# Shaping a minibinder against a sigma factor

The target is a sigma-70 family RNA polymerase sigma factor from Bacteroidales, and the starting design is a helical minibinder of 65 residues.

Target sequence: MQEISFRDNILPLKDKLFRLALRIMFDRAEAEDIVQDALIKVWNKRDEWGELESIEAYCLTVVRNLAIDRSQKKEVQNLTLTPETQEMPDAQTPESQFERNEQFQLVHRLVNELPEKQRTIVQLRDIEGKSYKEIAGVLGITEEQVKVNLFRARQRIKLKYSEINDYGL

Starting binder: SLDEFIDEIFEILREASRSSGGRYRRLVRIAERKTRRYLRRSGLSEYDRIMARFLLFYIRVVYER

Computed backbone of the complex, before any changes:
Amino acid sequence: MQEISFRDNILPLKDKLFRLALRIMFDRAEAEDIVQDALIKVWNKRDEWGELESIEAYCLTVVRNLAIDRSQKKEVQNLTLTPETQEMPDAQTPESQFERNEQFQLVHRLVNELPEKQRTIVQLRDIEGKSYKEIAGVLGITEEQVKVNLFRARQRIKLKYSEINDYGL
Amino acid sequence: SLDEFIDEIFEILREASRSSGGRYRRLVRIAERKTRRYLRRSGLSEYDRIMARFLLFYIRVVYER
């Protein structure tokens, strides 16, 4: 019994896939686009579904990869089209200040620059609050591996943050 | 709103950065507690919840304790 149905096995994952994409993108519309693109990509590989040990793990991997690629591309695009369109920033919007707070944006960037596994674990544990057991099950690793990756990720972010905001150290 | 809340927390954290000893620790604890309380609100959108959890992570990683 190895029949995987898009309607029964993949569509119910949609909310979980969206939440993963949202944690990486921090943008609802972009997260929705990522999930749509991921579902199409998964569908196009339907002849290979029977060889997967976990269709859920596969879908999560596809979403994660697309979201990471999209977030890196977004940062480059923001840098290339600034001169004339940026000369009149809206001076009336306090929300713009929050979106451009240097320290908050730096930590967000550092999380997104983590190696893929560490980034996913930080997102699930520290951002969504999932248990070590849940994360281990989703990623197909041990709870001990979750703990080690989480520790390393947090240490890496802390170190890099200090290096960028340090006054000479 | 979420933006107003995050601005409030950053103001507390900026004041903590200008403080030392017990005042520093108190201000960081206040920021963390306020963020946890915000997360307990009913009716938060998924975006608001994700951003507030990220803010909580930011406080814990950057300000240590």
């Amino acid at each position: 019994m190895q029949e995987i149905s898009f309607r029964d096995n993949i569509l119910p994952l949609k909310d979980k896939l969206f939440r993963l994409a949202l944690r990486i993108m921090f943008d609802r519309a972009e997260a929705e686009d990522i999930v749509q693109d991921a579902l199409i990509k998964v569908w196009n590989k339907r002849d290979e579904w029977g060889e997967l040990e976990s269709i859920e793990a596969y879908c999560l991997t596809v979403v994660r990869n697309l979201a990471i690629d999209r977030s890196q591309k977004k940062e480059v695009q923001n840098l290339t089209l600034t001169p004339e369109t940026q000369e009149m920033p809206d001076a009336q919007t306090p929300e713009s200040q929050f979106e451009r707070n240097e320290q908050f944006q730096l930590v967000h960037r550092l999380v997104n620059e983590l190696p893929e596994k560490q980034r996913t674990i930080v997102q699930l544990r520290d951002i969504e609050g999932k248990s070590y057991k849940e994360i281990a099950g989703v990623l197909g690793i041990t709870e001990e591996q979750v703990k080690v990756n989480l520790f390393r990720a947090r240490q890496r972010i802390k170190l890099k943050y200090s290096e960028i905001n340090d006054y000479g150290l | 709103s979420l933006d107003e809340f995050i601005d409030e927390i950053f103001e507390i954290l900026r004041e903590a950065s200008r403080s030392s000893g017990g005042r520093y620790r108190r201000l960081v604890r206040i920021a963390e507690r306020k963020t946890r309380r915000y997360l307990r609100r009913s009716g938060l959108s998924e975006y608001d919840r994700i951003m507030a959890r990220f803010l909580l992570f930011y406080i814990r990683v950057v300000y240590e304790r």

Every structure and outcome here comes from prediction, with nothing measured at the bench.

The binder rests mainly on its third helix. At one end, its E46 forms a salt bridge with target R19, while its Y47 and I50 lean on target L22. In the middle, binder M51, F54, L55 and Y58 gather around target F104, joined by F10 from the binder's first helix. Binder R53 and F57 meet the region around target I127, and binder V61 and V62 reach target I157 and Y161, respectively.

Each round makes one or more swaps in the current lead, the best binder so far.

## Round 1

Problem: What comes of F to W at position 10, F to L at position 54 and E to M at position 64?

Solution: The swaps are expected to reduce affinity. Binder F54 lies against a largely nonpolar patch that includes target F104, V107 and I127. Leucine may cover it less well, but the variant has no reliable placement, and no swap can be singled out.

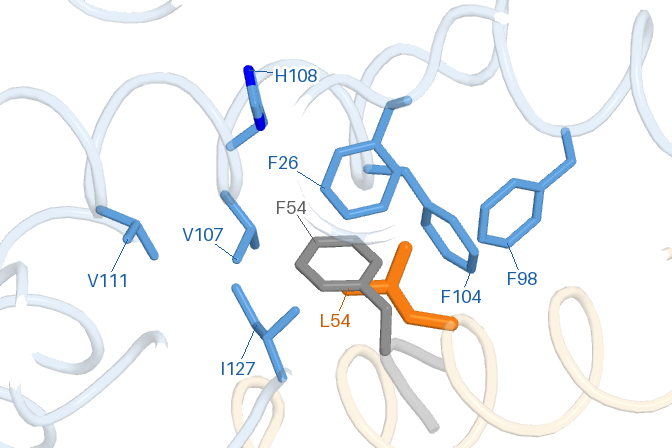
F to L at position 54 near target F104, V107 and I127, with the old side chain gray, the new one orange and target residues blue. Here and below, any dashes link polar atoms that lie close in one sampled model; some don't hold up in repeat predictions, and the text doesn't count them.

## Round 2

Problem: How does V to Y at position 61 fare?

Solution: Lower affinity is predicted. The compact valine fits against target I157 and K158. Tyrosine may be too bulky there, though the model cannot place this variant with confidence.

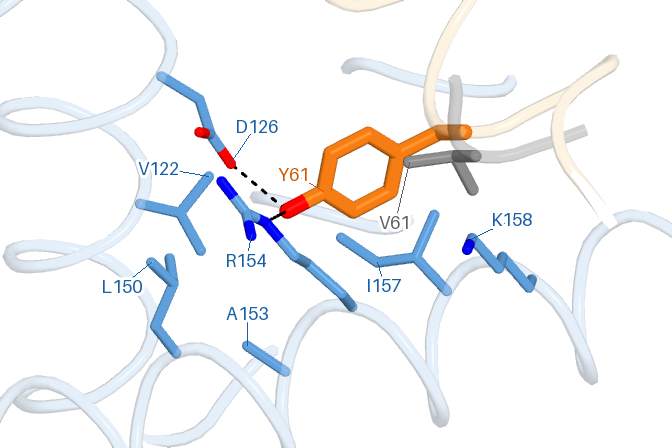
V to Y at position 61, beside target R154, I157 and K158.

## Round 3

Problem: What about R to V at position 53, L to E at position 55 and Y to F at position 58?

Solution: This set is expected to reduce affinity, and its pose is uncertain. Valine cannot replace arginine's hydrogen bond to the backbone of target I127, and glutamate puts a charge where leucine meets target F104. Either could contribute.

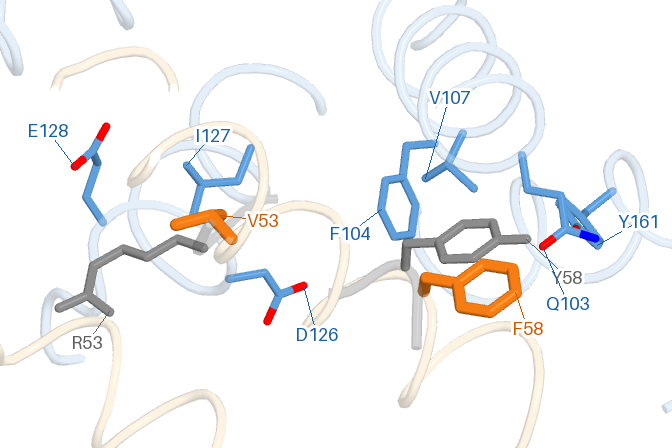
Y to F at position 58 and R to V at position 53, with target F104, V107 and I127.

## Round 4

Problem: What follows from F to I at position 10, Y to L at position 47 and R to W at position 53?

Solution: Predicted affinity falls. The original side chains touch target F104, L22 and I127, respectively, so separate parts of the interface change together. With no dependable pose, the cause stays open.

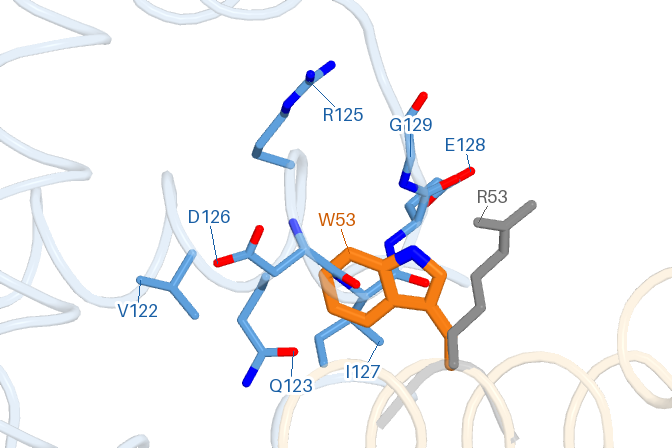
R to W at position 53, laid onto the lead's pose near target I127 and E128.

## Round 5

Problem: How do D to A at position 3 and F to E at position 57 play out?

Solution: The pair is expected to reduce affinity. Binder D3 has no stable partner, whereas binder F57 nestles among target V107, V111, V122 and I157. Burying a charge there is the likelier problem, although no trustworthy pose confirms it.

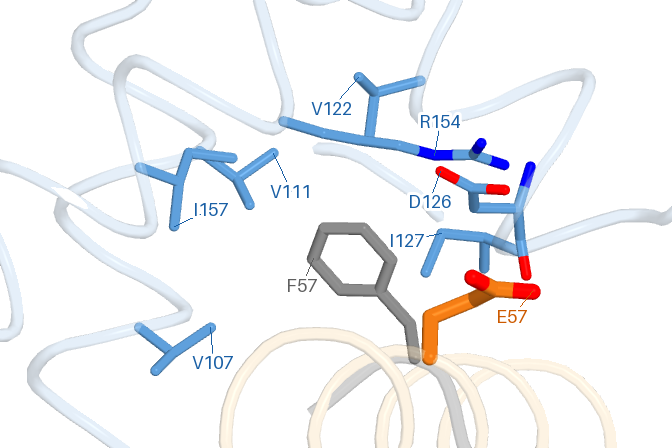
F to E at position 57, overlaid on the lead's pose among target V107, V111, V122 and I157.

## Round 6

Problem: What does E to D at position 64 do?

Solution: Affinity is expected to stay about the same. Both acidic side chains only graze target K158 from the binder's tail, so their length seems unimportant. The swap is not kept.

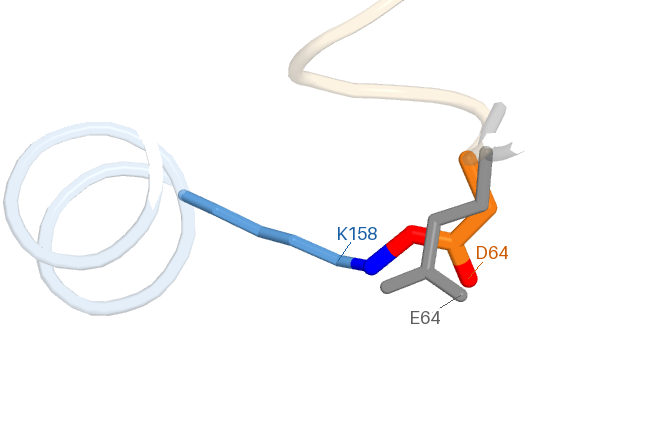
E to D at position 64, next to target K158.

## Round 7

Problem: What happens with I to F at position 6, R to Y at position 53 and F to M at position 54?

Solution: Little change in affinity is predicted. Binder F6 reaches target F104, M54 retains phenylalanine's partners, and binder Y58 gains a hydrogen bond to target Q103. Binder Y53 lies along target I127 to G129 but lacks arginine's backbone hydrogen bond. Gains and losses may cancel, and the starting design remains the current lead.

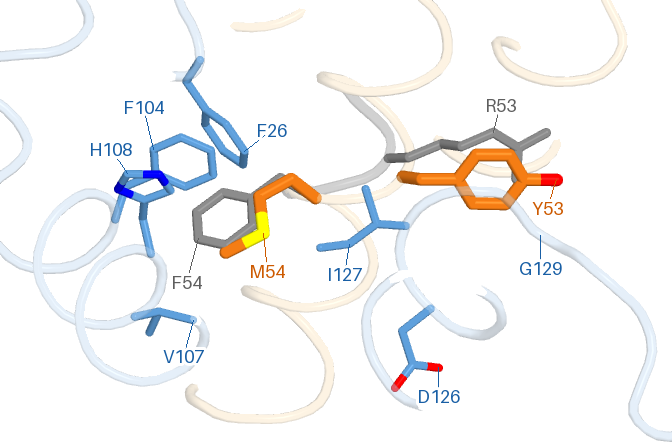
F to M at position 54 and R to Y at position 53, with target F104, H108 and I127.

## Round 8

Problem: What comes of Y to P at position 47 and Y to F at position 58?

Solution: The pair is expected to enhance affinity, and both swaps enter the current lead. Proline, often tolerated near the start of a helix, touches target R19 instead of L22. Binder F58 keeps target Q103, F104 and V107 as neighbors while shedding a polar hydroxyl.

The binder also shifts, leaving target F26 and pairing its D3 with target R23 in a salt bridge. Neither swap can take sole credit.

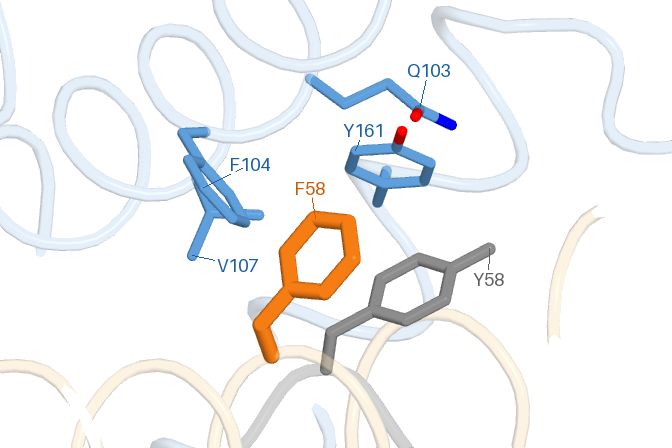
Y to F at position 58, against target Q103, F104 and V107.

## Round 9

Problem: How do I to L at position 6, R to K at position 25 and R to D at position 29 fare?

Solution: Predicted affinity rises, and all three carry forward. In the previous lead, binder I6 has come to rest on target R100 and F104, yet none of the new side chains holds a lasting contact.

The benefit may be indirect. The pose moves, and binder E46 and R60 gain salt bridges to target R19 and D126, respectively, while binder D3 loses its bridge to target R23.

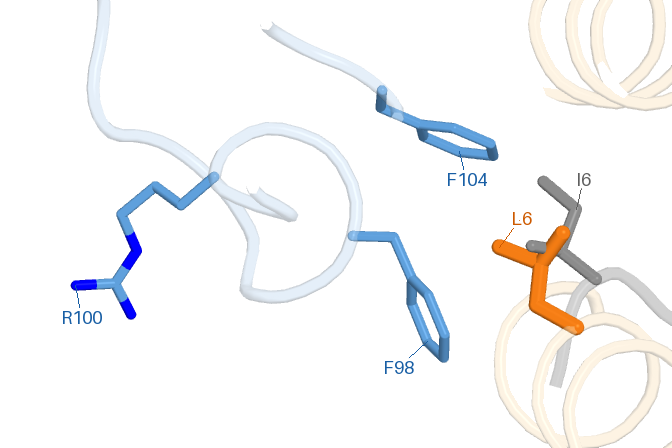
I to L at position 6, near target F98, R100 and F104.

## Round 10

Problem: What does V to Y at position 61 do in this lead?

Solution: It is expected to reduce affinity sharply. Valine now sits against target R154 and I157, and tyrosine again leaves the placement unresolved. The same direction in two backgrounds suggests limited room.

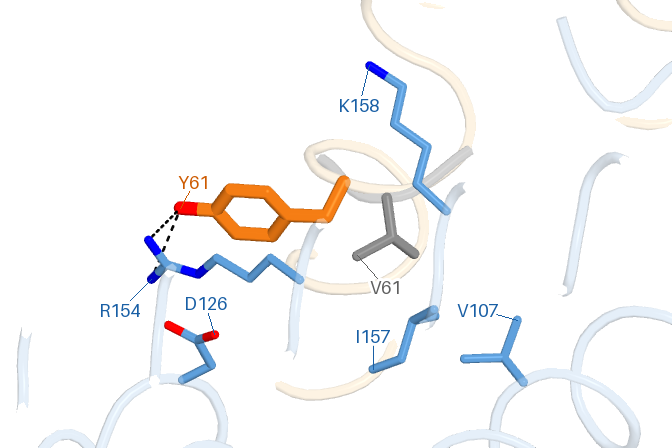
V to Y at position 61, with target D126, R154 and I157.

## Round 11

Problem: What about R to W at position 53 with F to M at position 54?

Solution: A large loss of affinity is predicted, with no clear pose. Binder R53 now hydrogen bonds to the backbone of target R125 and I127, which a rigid tryptophan may struggle to do. Methionine's preserved packing in round 7 points suspicion toward tryptophan, though that was a different background.

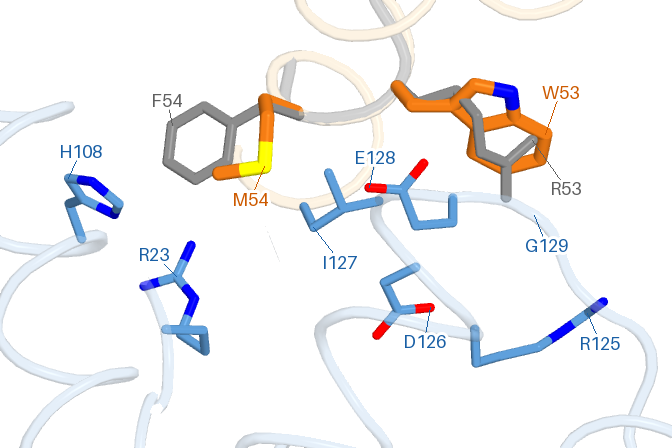
F to M at position 54 and R to W at position 53, laid onto the lead's pose by target H108, R125 and I127.

## Round 12

Problem: What follows from R to H at position 53 and V to Y at position 62?

Solution: Together they are expected to reduce affinity greatly. Histidine lacks arginine's reach toward the target backbone, and tyrosine adds bulk where valine meets target Y161. The model settles on no convincing arrangement, so both explanations are tentative.

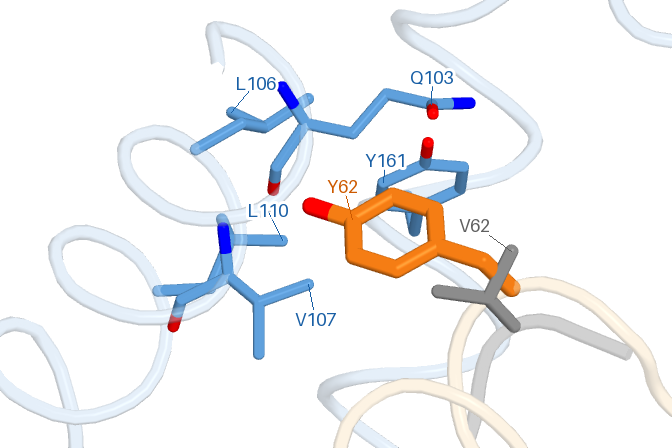
V to Y at position 62, overlaid on the lead's pose near target V107 and Y161.

## Round 13

Problem: How do F to A at position 58 and R to Q at position 65 play out?

Solution: Predicted affinity drops steeply. Phenylalanine spans target Q103, F104 and V107, while alanine reaches only V107. The pose shifts, and binder R60 loses its salt bridge to target D126. Position 65 just brushes target K158 either way, making the missing ring the likelier cause.

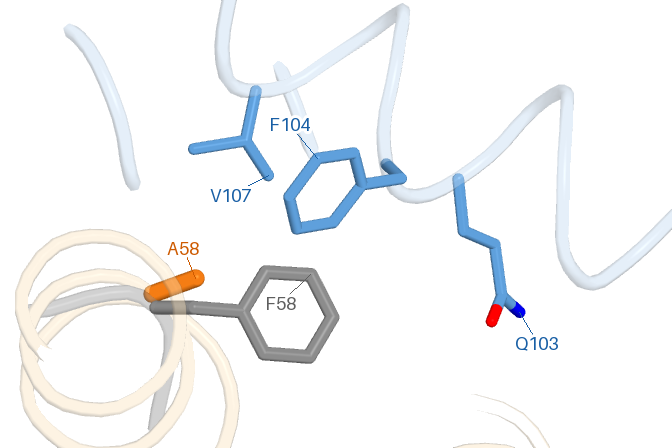
F to A at position 58, facing target Q103, F104 and V107.

## Round 14

Problem: What happens with F to G at position 10?

Solution: Affinity is expected to hold roughly steady, so the current lead stays. Glycine gives up the contact with target F104, but binder L6 and L13 settle against target E99 and F98, respectively. This new packing may make up for the lost ring.

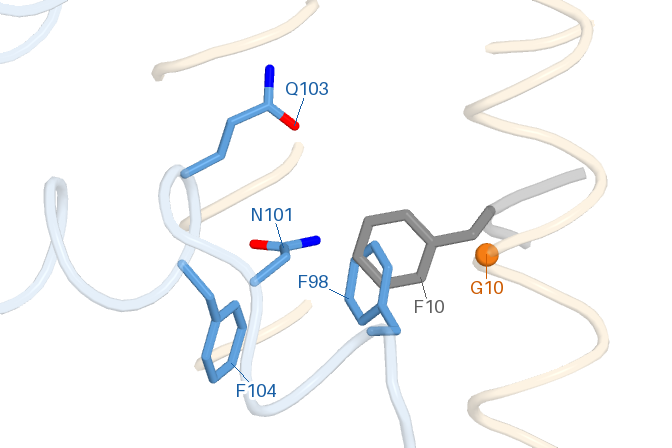
F to G at position 10, near target F98 and F104.

## Round 15

Problem: What comes of R to M at position 53, R to L at position 60 and E to D at position 64?

Solution: The set is expected to reduce affinity heavily and yields no reliable pose. Nonpolar side chains can supply neither binder R53's backbone hydrogen bonds nor R60's salt bridge to target D126. The tail swap alone is neutral in round 6, so the arginine swaps look more responsible.

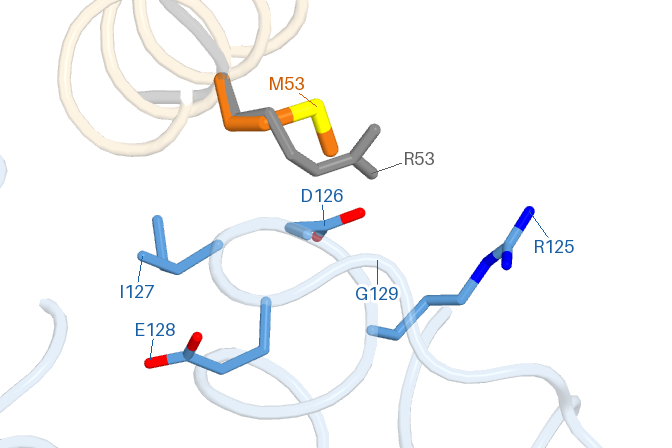
R to M at position 53, laid onto the lead's pose beside target R125, D126 and I127.

## Round 16

Problem: How do F to Y at position 10, R to A at position 60 and R to K at position 65 fare?

Solution: Much weaker binding is predicted. Binder Y10 loses hold of target F104, and binder A60 cannot pair with target D126. The pose moves, also breaking the bridge from binder E46 to target R19. Position 65 stays marginal, but the individual effects cannot be separated.

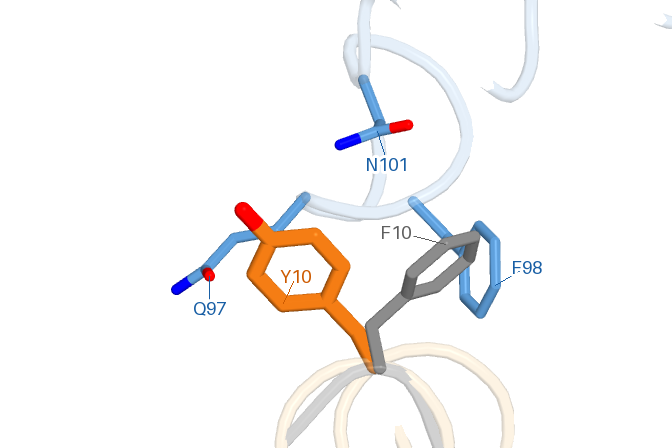
F to Y at position 10, with the old binder laid onto the new pose near target Q97, F98 and N101.

## Round 17

Problem: What about I to M at position 50, F to H at position 58 and E to L at position 64?

Solution: These swaps are expected to reduce affinity substantially. Binder I50 rests on target R19 and I127, and binder F58 on target F104 and V107. The more polar histidine may suit that second patch poorly, but the pose is uncertain and the other swaps may contribute.

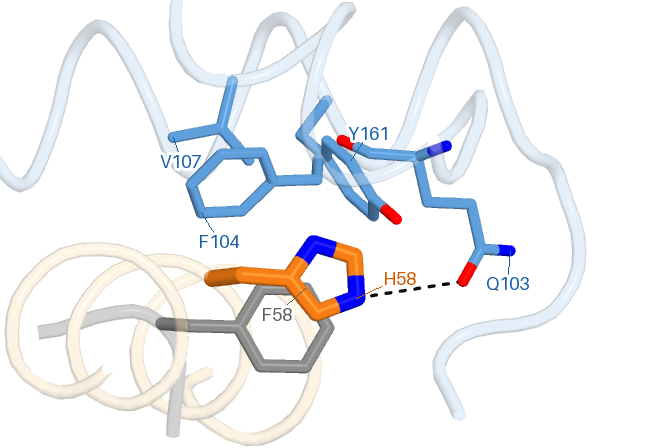
F to H at position 58, with target Q103, F104 and V107.

## Round 18

Problem: What does F to M at position 10 do?

Solution: This swap is expected to enhance affinity greatly, and it joins the current lead. Methionine keeps the contact with target F104 and adds target R100. Its flexible chain may follow this surface better than a rigid ring does, while supplying packing that glycine cannot. The gain comes even though binder R60 loses its salt bridge to target D126.

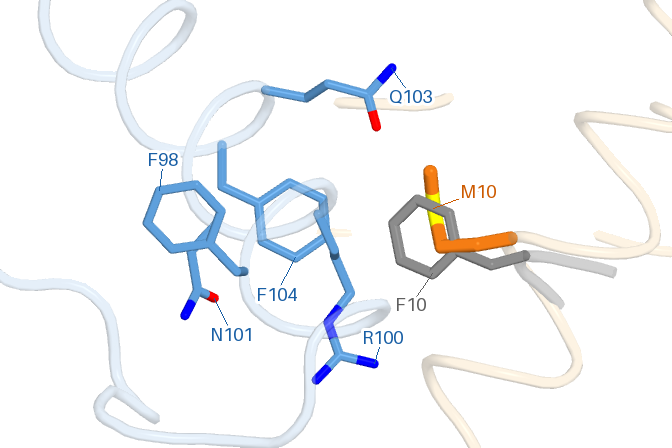
F to M at position 10, beside target R100 and F104.

## Round 19

Problem: What follows from L to I at position 2, D to E at position 48 and F to V at position 57?

Solution: Predicted affinity falls a long way. Positions 2 and 48 make no lasting target contact before or after. At position 57, valine retains only target D126, abandoning V107, V111, V122 and I157, and binder L6, D7 and M10 let go of target R100. An underfilled pocket is the most plausible cause.

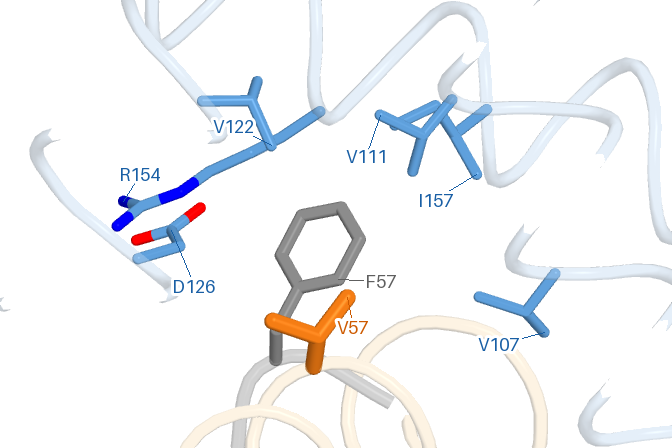
F to V at position 57, among target V107, V111, V122, D126 and I157.

## The final design

The best design comes from round 18 and is expected to bind far more strongly than the start. It carries I to L at position 6, F to M at position 10, R to K at position 25, R to D at position 29, Y to P at position 47 and Y to F at position 58.

Final binder: SLDEFLDEIMEILREASRSSGGRYKRLVDIAERKTRRYLRRSGLSEPDRIMARFLLFFIRVVYER

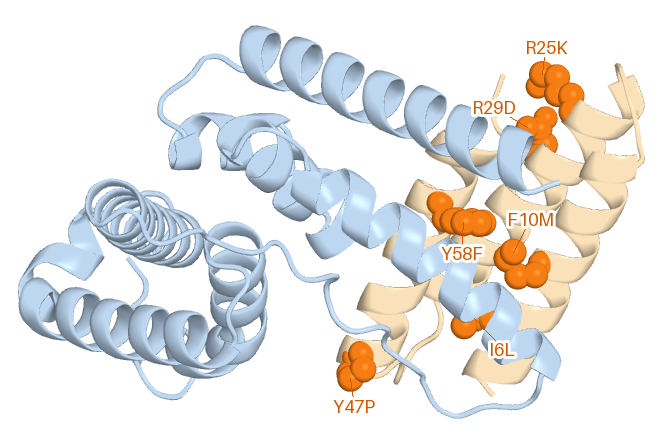
The final complex, with the target pale blue, the binder pale orange and side chains that differ from the start as orange spheres.

## What this target wants

The predictions favor a nonpolar face on the binder's third helix. Phenylalanine at position 57 fills the pocket lined by target V107, V111, V122 and I157, while phenylalanines at 54 and 58 cover target F104 and V107. Compact valine suits position 61, and perhaps 62. On the first helix, methionine at position 10 gives the clearest single gain, lying against target R100 and F104.

Charged residues border this core. In the final model, binder D3 and D7 pair with target R100, and binder E46 with target R19. Arginine is the safest choice at position 53, although it is never swapped alone and its backbone hydrogen bonds are absent from the final model.

The predictions argue most directly against tyrosine at position 61. On the less certain evidence of combined swaps, they also disfavor a small or charged residue at 57, a small or more polar one at 58, and tryptophan at 53.